Sequence changes in a minibinder against a bacterial polyketide cyclase

The target is a bacterial polyketide cyclase, with this sequence: MTWPALHITRSVDADVASVVAVAGDPARLPEWAAGVSSGIRLEGGRWLSDSPMGAIEIAFTGPRELGILDHDVTLPDGTVVRNPLRVLPNGGGSEVVFTLFRRPGATDVSFAEDAALVAEDLDRLAALVARG

The starting minibinder is: MMIRQFMRETIKILKPFVKELKRNAREARNKKELMAAMRRTARELGLTEAQAESIARFLERRHLEYLLRVLGAEGDPEMREFLERVQRYLAEPD

Computed backbone of the complex, before any changes:
Amino acid sequence: MTWPALHITRSVDADVASVVAVAGDPARLPEWAAGVSSGIRLEGGRWLSDSPMGAIEIAFTGPRELGILDHDVTLPDGTVVRNPLRVLPNGGGSEVVFTLFRRPGATDVSFAEDAALVAEDLDRLAALVARG
Amino acid sequence: MMIRQFMRETIKILKPFVKELKRNAREARNKKELMAAMRRTARELGLTEAQAESIARFLERRHLEYLLRVLGAEGDPEMREFLERVQRYLAEPD
């Protein structure tokens, strides 16, 4: 059984290494990822962002230097959400690809909202790295 | 990006929690009395004491202006004064 997927993309006027230097650095997530805008901290080797229901952990799971920014998000109840995120060469710049799956229990409205929010985050990332 | 959906859902719980906490903590004068009001508020809303402690840490650690924004209370001087008092009490030693 597979879930519906949306591949949310953004062309970025910066090379892969430049995008990875920002998007692959947990300490910089608050600069562009609105879900982490409240902050992130390193505690005991783990990158944590606080929420009203407990701390969220964010961990990269692949070789970031190759543009593989896949990461696990561990919620306070122990649920792990895996987010594929890739940075690909595209001519003189990059293409950033976030794959969003519609998981069981999500409504059409909440899924569409998540997709729009991902697109907004990628717009901020693109603006951030293009200035550098 | 599931983080953003999670944060939105938990922030939806925050607004009624703070509203009820304002009522329950009206006469609280220190950290101990505030935490008792926090636990009471959690019980009234069907939350656990561990969740009350998580909310307390969240309220203590976030800048006041961020809290006012997510609560929709940026122009509410009573809520500002209350949250300042909450943060002051939560910063007290145990």

All structures and binding effects described here come from computation, and none has been measured.

The first candidate is I3L. In the binder's first helix, I3 rests against target residues G35, I58 and V73. The change is predicted to be tolerated, with no real gain, so the starting design remains the baseline, meaning the best design so far. Leucine has no reliable modelled position, but its similar size and hydrophobicity plausibly suit the same nonpolar patch.

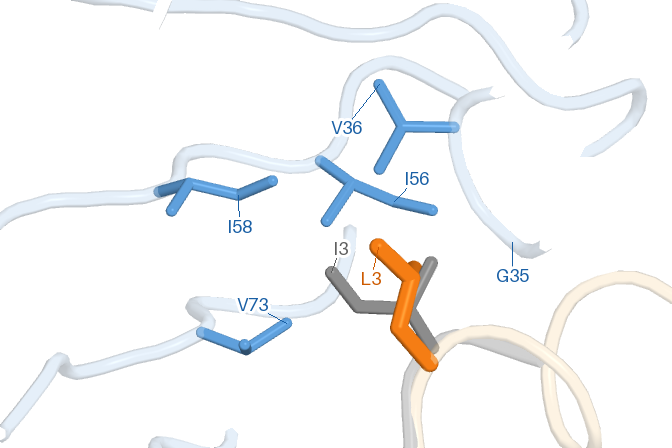
I3L, with the old side chain in gray, the new one in orange, and target residues G35, V36, I56, I58 and V73 in blue. In every panel, a dashed line is a polar contact in that particular model; some don't hold up in repeat predictions, and the text doesn't count them.

S54P replaces a serine in the binder's third helix that touches target M53. It is predicted to diminish binding and is dropped. The new contacts are uncertain, though proline lacks the backbone NH that a helix relies on and may distort this stretch.

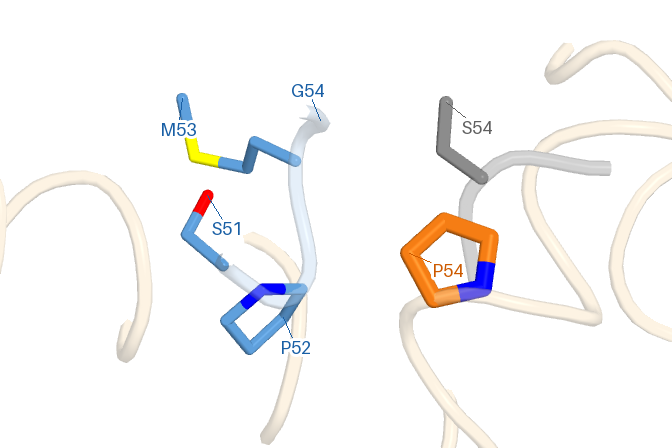
S54P beside target S51, P52, M53 and G54.

Binder R8, in the first helix, forms a salt bridge with target E113, and the next candidate is R8Y. It is predicted to bind worse than the baseline. No dependable pose emerges, but a neutral tyrosine cannot pair with the glutamate's charge, which is the likely cost.

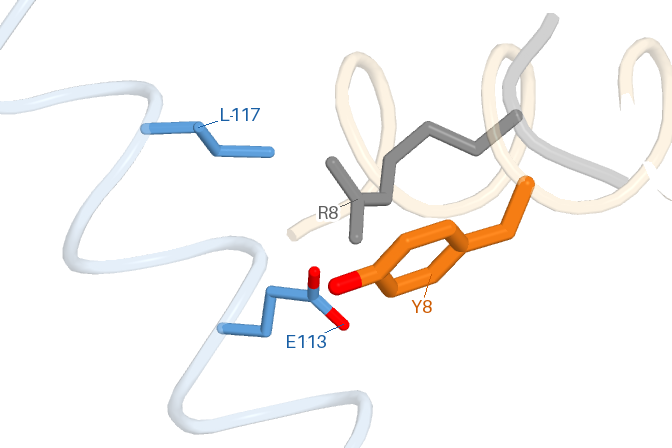
R8Y laid onto the baseline pose, with target E113 and L117.

Q5Y/S54W/F58L alters two binder helices. Q5, in the first, only grazes target S110 and D114. In the third, S54 meets target M53 and F58 lies along target D50, S51 and P52. The combination is predicted to be damaging and is set aside. Tryptophan might crowd the space a serine filled, but the geometry is unresolved and the three effects cannot be separated.

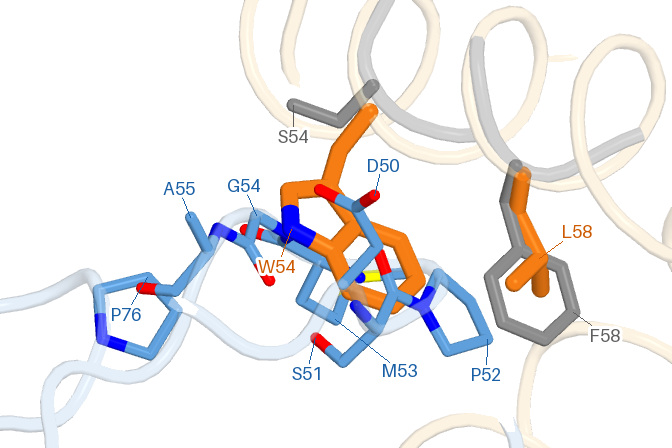
S54W and F58L overlaid on the baseline pose, near target D50 through A55 and P76.

With F6L, the change falls on a first-helix ring that sits among target S51, I56, L75 and P76. This is predicted to diminish binding, so F6 stays. Leucine's placement is unclear, but it is probably too small to span the same surface.

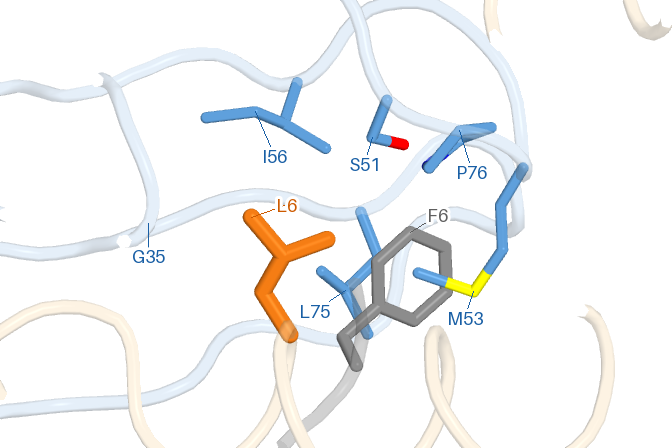
F6L among target G35, S51, M53, I56, L75 and P76.

R61K swaps one positive residue for another in the binder's third helix, where R61 pairs with target D50 while lying near the like charge of target R41. The candidate is predicted to bind worse. Without a trustworthy pose, one can only suggest that the shorter lysine reaches the aspartate less easily.

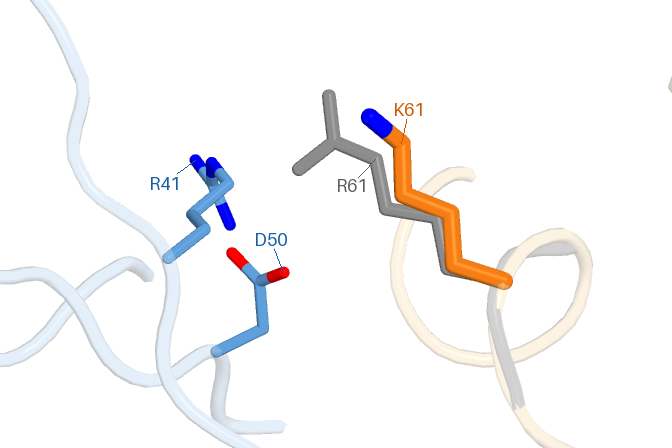
R61K placed on the baseline pose, with target R41 and D50.

H63P changes a residue in the loop between the binder's third and fourth helices that has no consistent contact with the target. It is predicted to boost binding, and this candidate becomes the baseline. The proline has no steady partner either, although binder M7 now touches target P52. The contacts do not really explain the gain. Proline may stiffen the loop in a shape that helps position the neighboring helices.

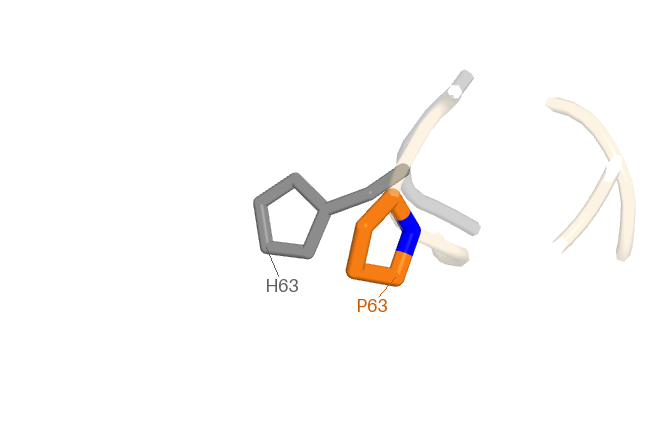
H63P, with no target residue near enough to be drawn.

F58I puts a branched aliphatic side chain in place of the binder ring lying along target D50, S51 and P52. Against the new baseline, it is predicted to be damaging. Its contacts cannot be assigned, but isoleucine may fit this stretch less closely than a flat ring does.

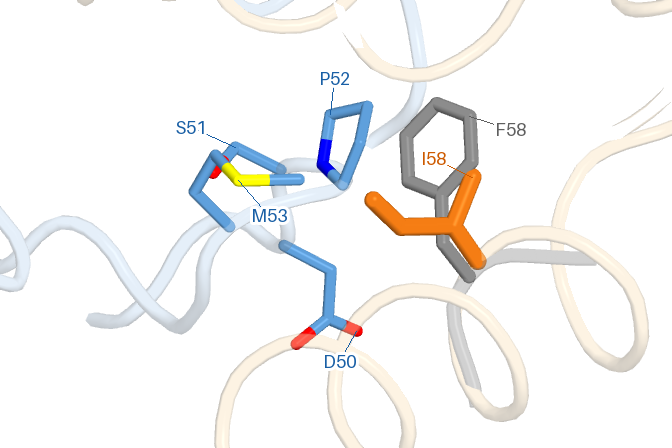
F58I superimposed on the baseline pose, beside target D50, S51, P52 and M53.

Farther along the binder's first helix, L14 leans on target P52. The L14N candidate is predicted to bind far worse and yields no reliable pose. A polar amide is presumably a poor partner for the proline ring here, and asparagine may also destabilize the helix.

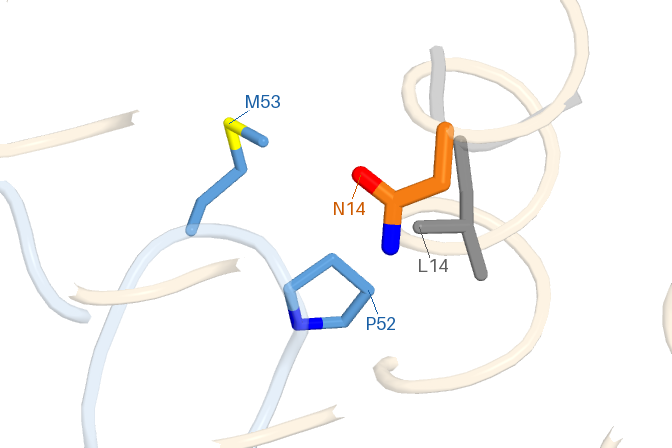
L14N on the baseline pose, with target P52 and M53.

R4K/F58N/Y66Q spans three binder helices. R4 lies against target A34, G35 and L117 and makes a salt bridge to target E120, F58 covers target D50 through P52, and Y66, in the fourth helix, touches target S38. Together the changes are predicted to diminish binding sharply. The resulting arrangement is uncertain. Losing arginine's reach and broad charged tip could matter, but no one change can be blamed.

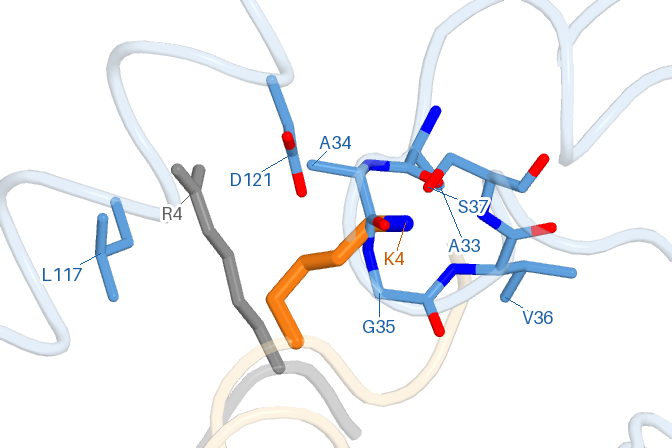
R4K laid onto the baseline pose, with target A33 through S37, L117 and D121.

Next comes I3F/Q5R/R62H. Binder I3 nestles among target G35, V36, I56, I58 and V73, and Q5 touches target D114. Binder loop residue R62 hydrogen bonds to the side chain and backbone of target S38 and pairs with target D50. This candidate is predicted to bind worse, with no clear pose. Extra bulk at position 3 and the loss of R62's polar links are both possible causes.

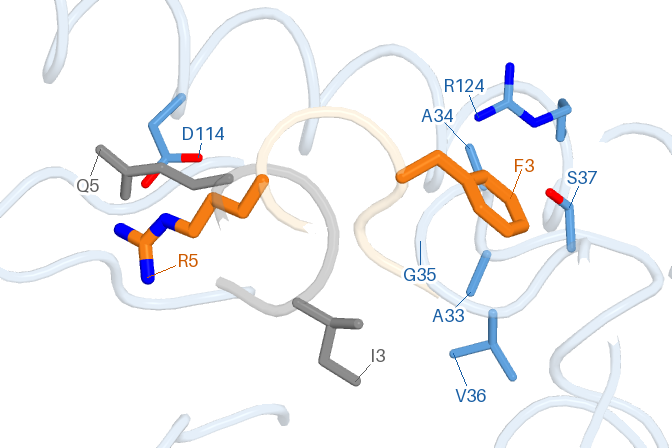
I3F and Q5R overlaid on the baseline pose, with target A33 through S37, D114 and R124.

F58L now appears alone, again replacing the binder ring beside target D50, S51 and P52. It is predicted to be severely damaging. Leucine cannot be placed with confidence, but taken with F58I, the result suggests that hydrophobicity alone is not enough at this position.

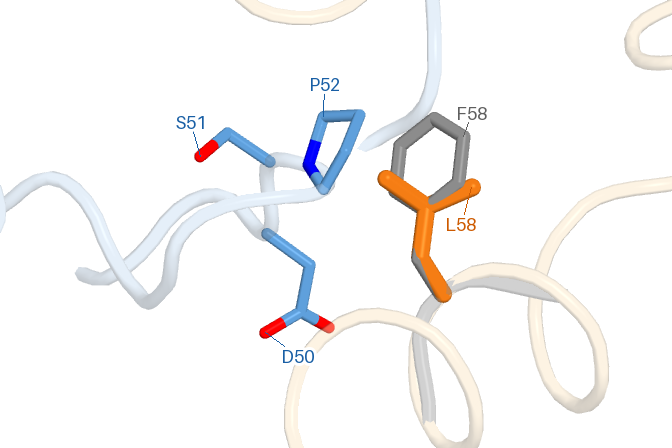
F58L set on the baseline pose, next to target D50, S51 and P52.

Q5S shortens the first-helix glutamine that rests against target D114. The change is predicted to diminish binding and is not kept. Its contacts are undetermined. Serine may fall short of the target surface, and it also favors a helix less than glutamine does.

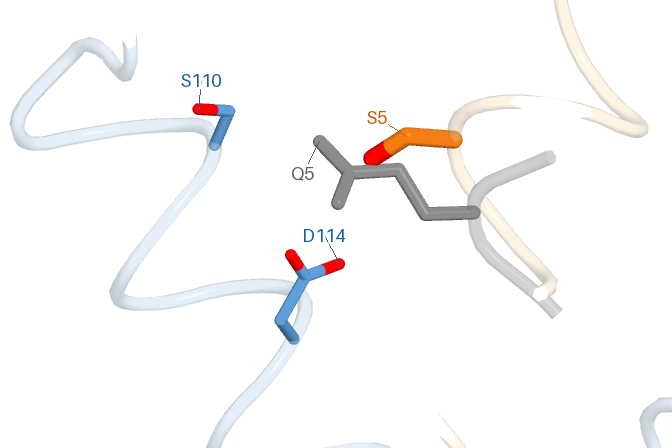
Q5S near target S110 and D114.

M2S lies just ahead of the binder's first helix, where methionine touches target V81. It is predicted to boost binding greatly and joins H63P in the baseline. S2 hydrogen bonds to target D114 through both its backbone and its hydroxyl. The backbone of binder M1 also gains a hydrogen bond to target N83, and binder Q5 gains one to the backbone of target S110. The small polar residue seems to let the whole N-terminus settle against the target.

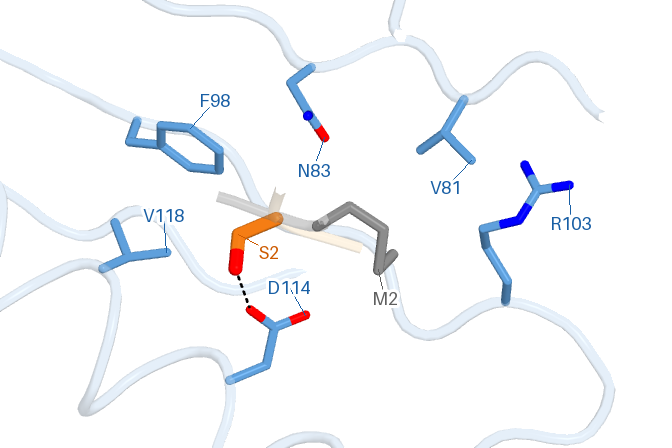
M2S with target V81, N83, F98, R103, D114 and V118.

M1S/I3F/T10S changes the same end of the binder. M1 rests on target L75 and V81 in addition to its bond with target N83, I3 fills the patch around target I56, I58 and V73, and T10 meets target P52 and M53. The candidate is predicted to bind much worse. S10 keeps the same partners, while F3 stays in the patch but loses target I58. The backbone of S1 now bonds to target D114, and S2 loses its bonds there. Binder R4 trades target A34 for V118, and binder F6 picks up target M53. Disrupted N-terminal anchoring is a plausible cause, though the changes are not tested separately.

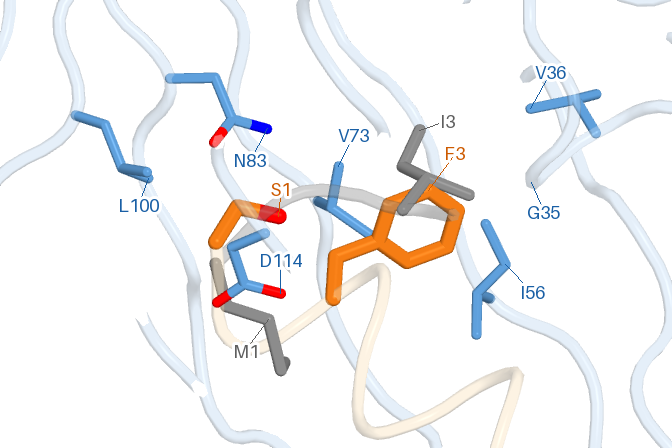
I3F and M1S amid target G35, V36, I56, V73, N83, L100 and D114.

S2K/I3M/R61E replaces the binder serine bonded to target D114, the isoleucine in the nonpolar patch, and the arginine paired with target D50. This set is predicted to be highly damaging, and no dependable structure results. Lysine lacks serine's hydroxyl, and glutamate would bring a negative charge toward target D50, so either could contribute, as could methionine's different shape.

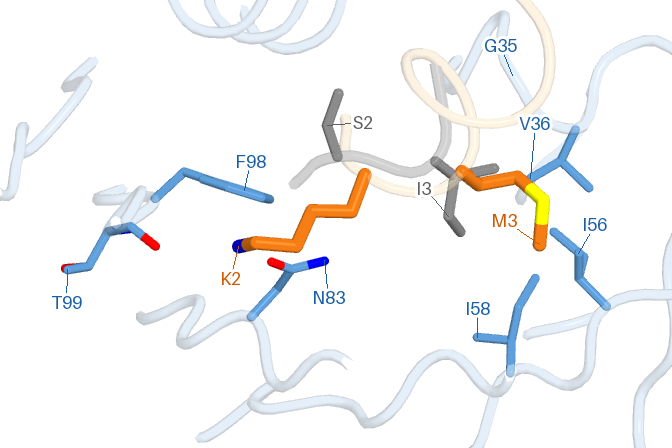
I3M and S2K placed on the baseline pose, with target G35, V36, I56, I58, N83, F98 and T99.

I55T/F58N/Y66E makes the binder's third and fourth helices more polar. I55 touches target P52 and M53 and shares a backbone hydrogen bond with that proline, F58 lies along target D50 through P52, and Y66 meets target S38. The candidate is predicted to bind better, and all three changes enter the baseline. T55 hydrogen bonds to the backbone of target P52, N58 to the backbone of target D50, and E66 to target S37. N58 also stays against target D50 and S51.

Nearby, binder Q51 gains a hydrogen bond to the backbone of target M53, while binder F6 and I13 reach target M53 and P52, respectively. Binder Q5 loses its bond to target S110, and binder M7 and S54 lose touch with target P52 and M53. New hydrogen bonds appear to outweigh the lost packing, and asparagine offers one that leucine and isoleucine side chains cannot. Still, F58N is also part of the unfavorable R4K/F58N/Y66Q, so the credit belongs to the trio.

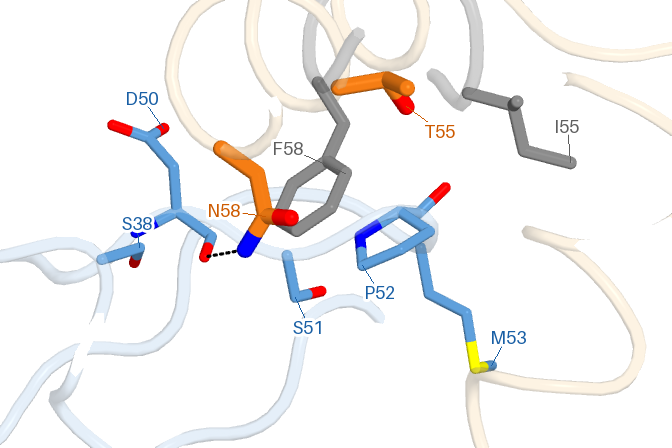
F58N and I55T beside target S38, D50, S51, P52 and M53.

In Q5E/E53R/R62S, binder Q5 starts out against target D114, E53 in the third helix has no regular target partner, and R62 by now only brushes target S37 and S38. The changes are predicted to diminish binding greatly, leaving the baseline as it is. The pose is uncertain. Repulsion between E5 and target E113 and D114 is a reasonable guess, but the other two changes may share the blame.

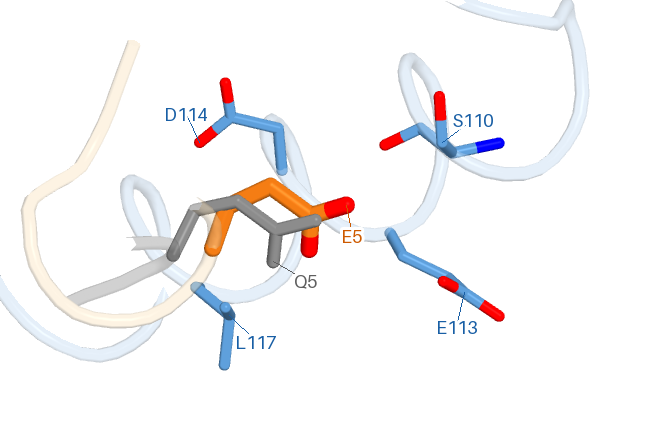
Q5E with target S110, E113, D114 and L117.

The best design overall carries M2S/I55T/F58N/H63P/Y66E. It has a confidently modelled interface and is predicted to bind far better than the start. Its sequence is: MSIRQFMRETIKILKPFVKELKRNAREARNKKELMAAMRRTARELGLTEAQAESTARNLERRPLEELLRVLGAEGDPEMREFLERVQRYLAEPD

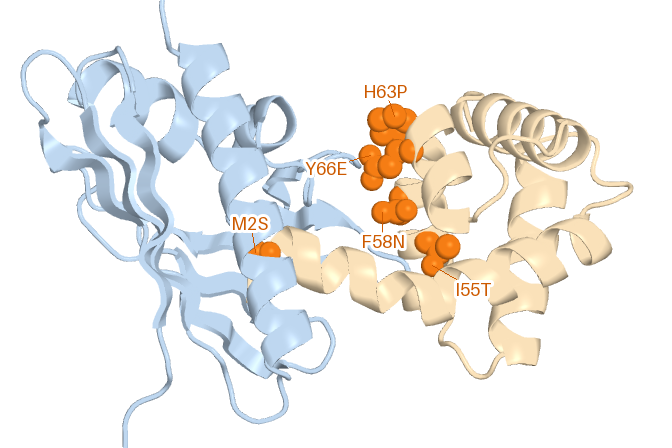
The whole final complex, with the target in pale blue, the binder in pale orange, and side chains that differ from the start as orange spheres.

For this target, the predictions favor a binder whose N-terminal segment combines hydrophobic packing with polar anchors. Binder position 2 does much better as serine, bonded to target D114, while M1 covers target L75 and V81. Position 3 suits isoleucine or leucine for the patch around target I56, I58 and V73. Position 6 prefers phenylalanine to leucine, and position 14 favors a nonpolar residue against target P52. The target's acidic helix is best met by binder R8 at E113, binder Q5 at D114 and binder R4 at E120 and D121, although R4 is never changed alone.

Around target D50 through M53 and S37, the predictions favor hydrogen bonding from binder S54 and from T55, N58 and E66 taken as a set, with proline in the loop at position 63. They argue against proline within the helix at binder position 54, leucine or isoleucine at 58, serine at 5, lysine at 61, and removing the charge at 8. More tentatively, since the evidence comes from combined changes, they also discourage a bulky ring at position 3, an acid at 5, and anything that pulls binder S2 away from target D114.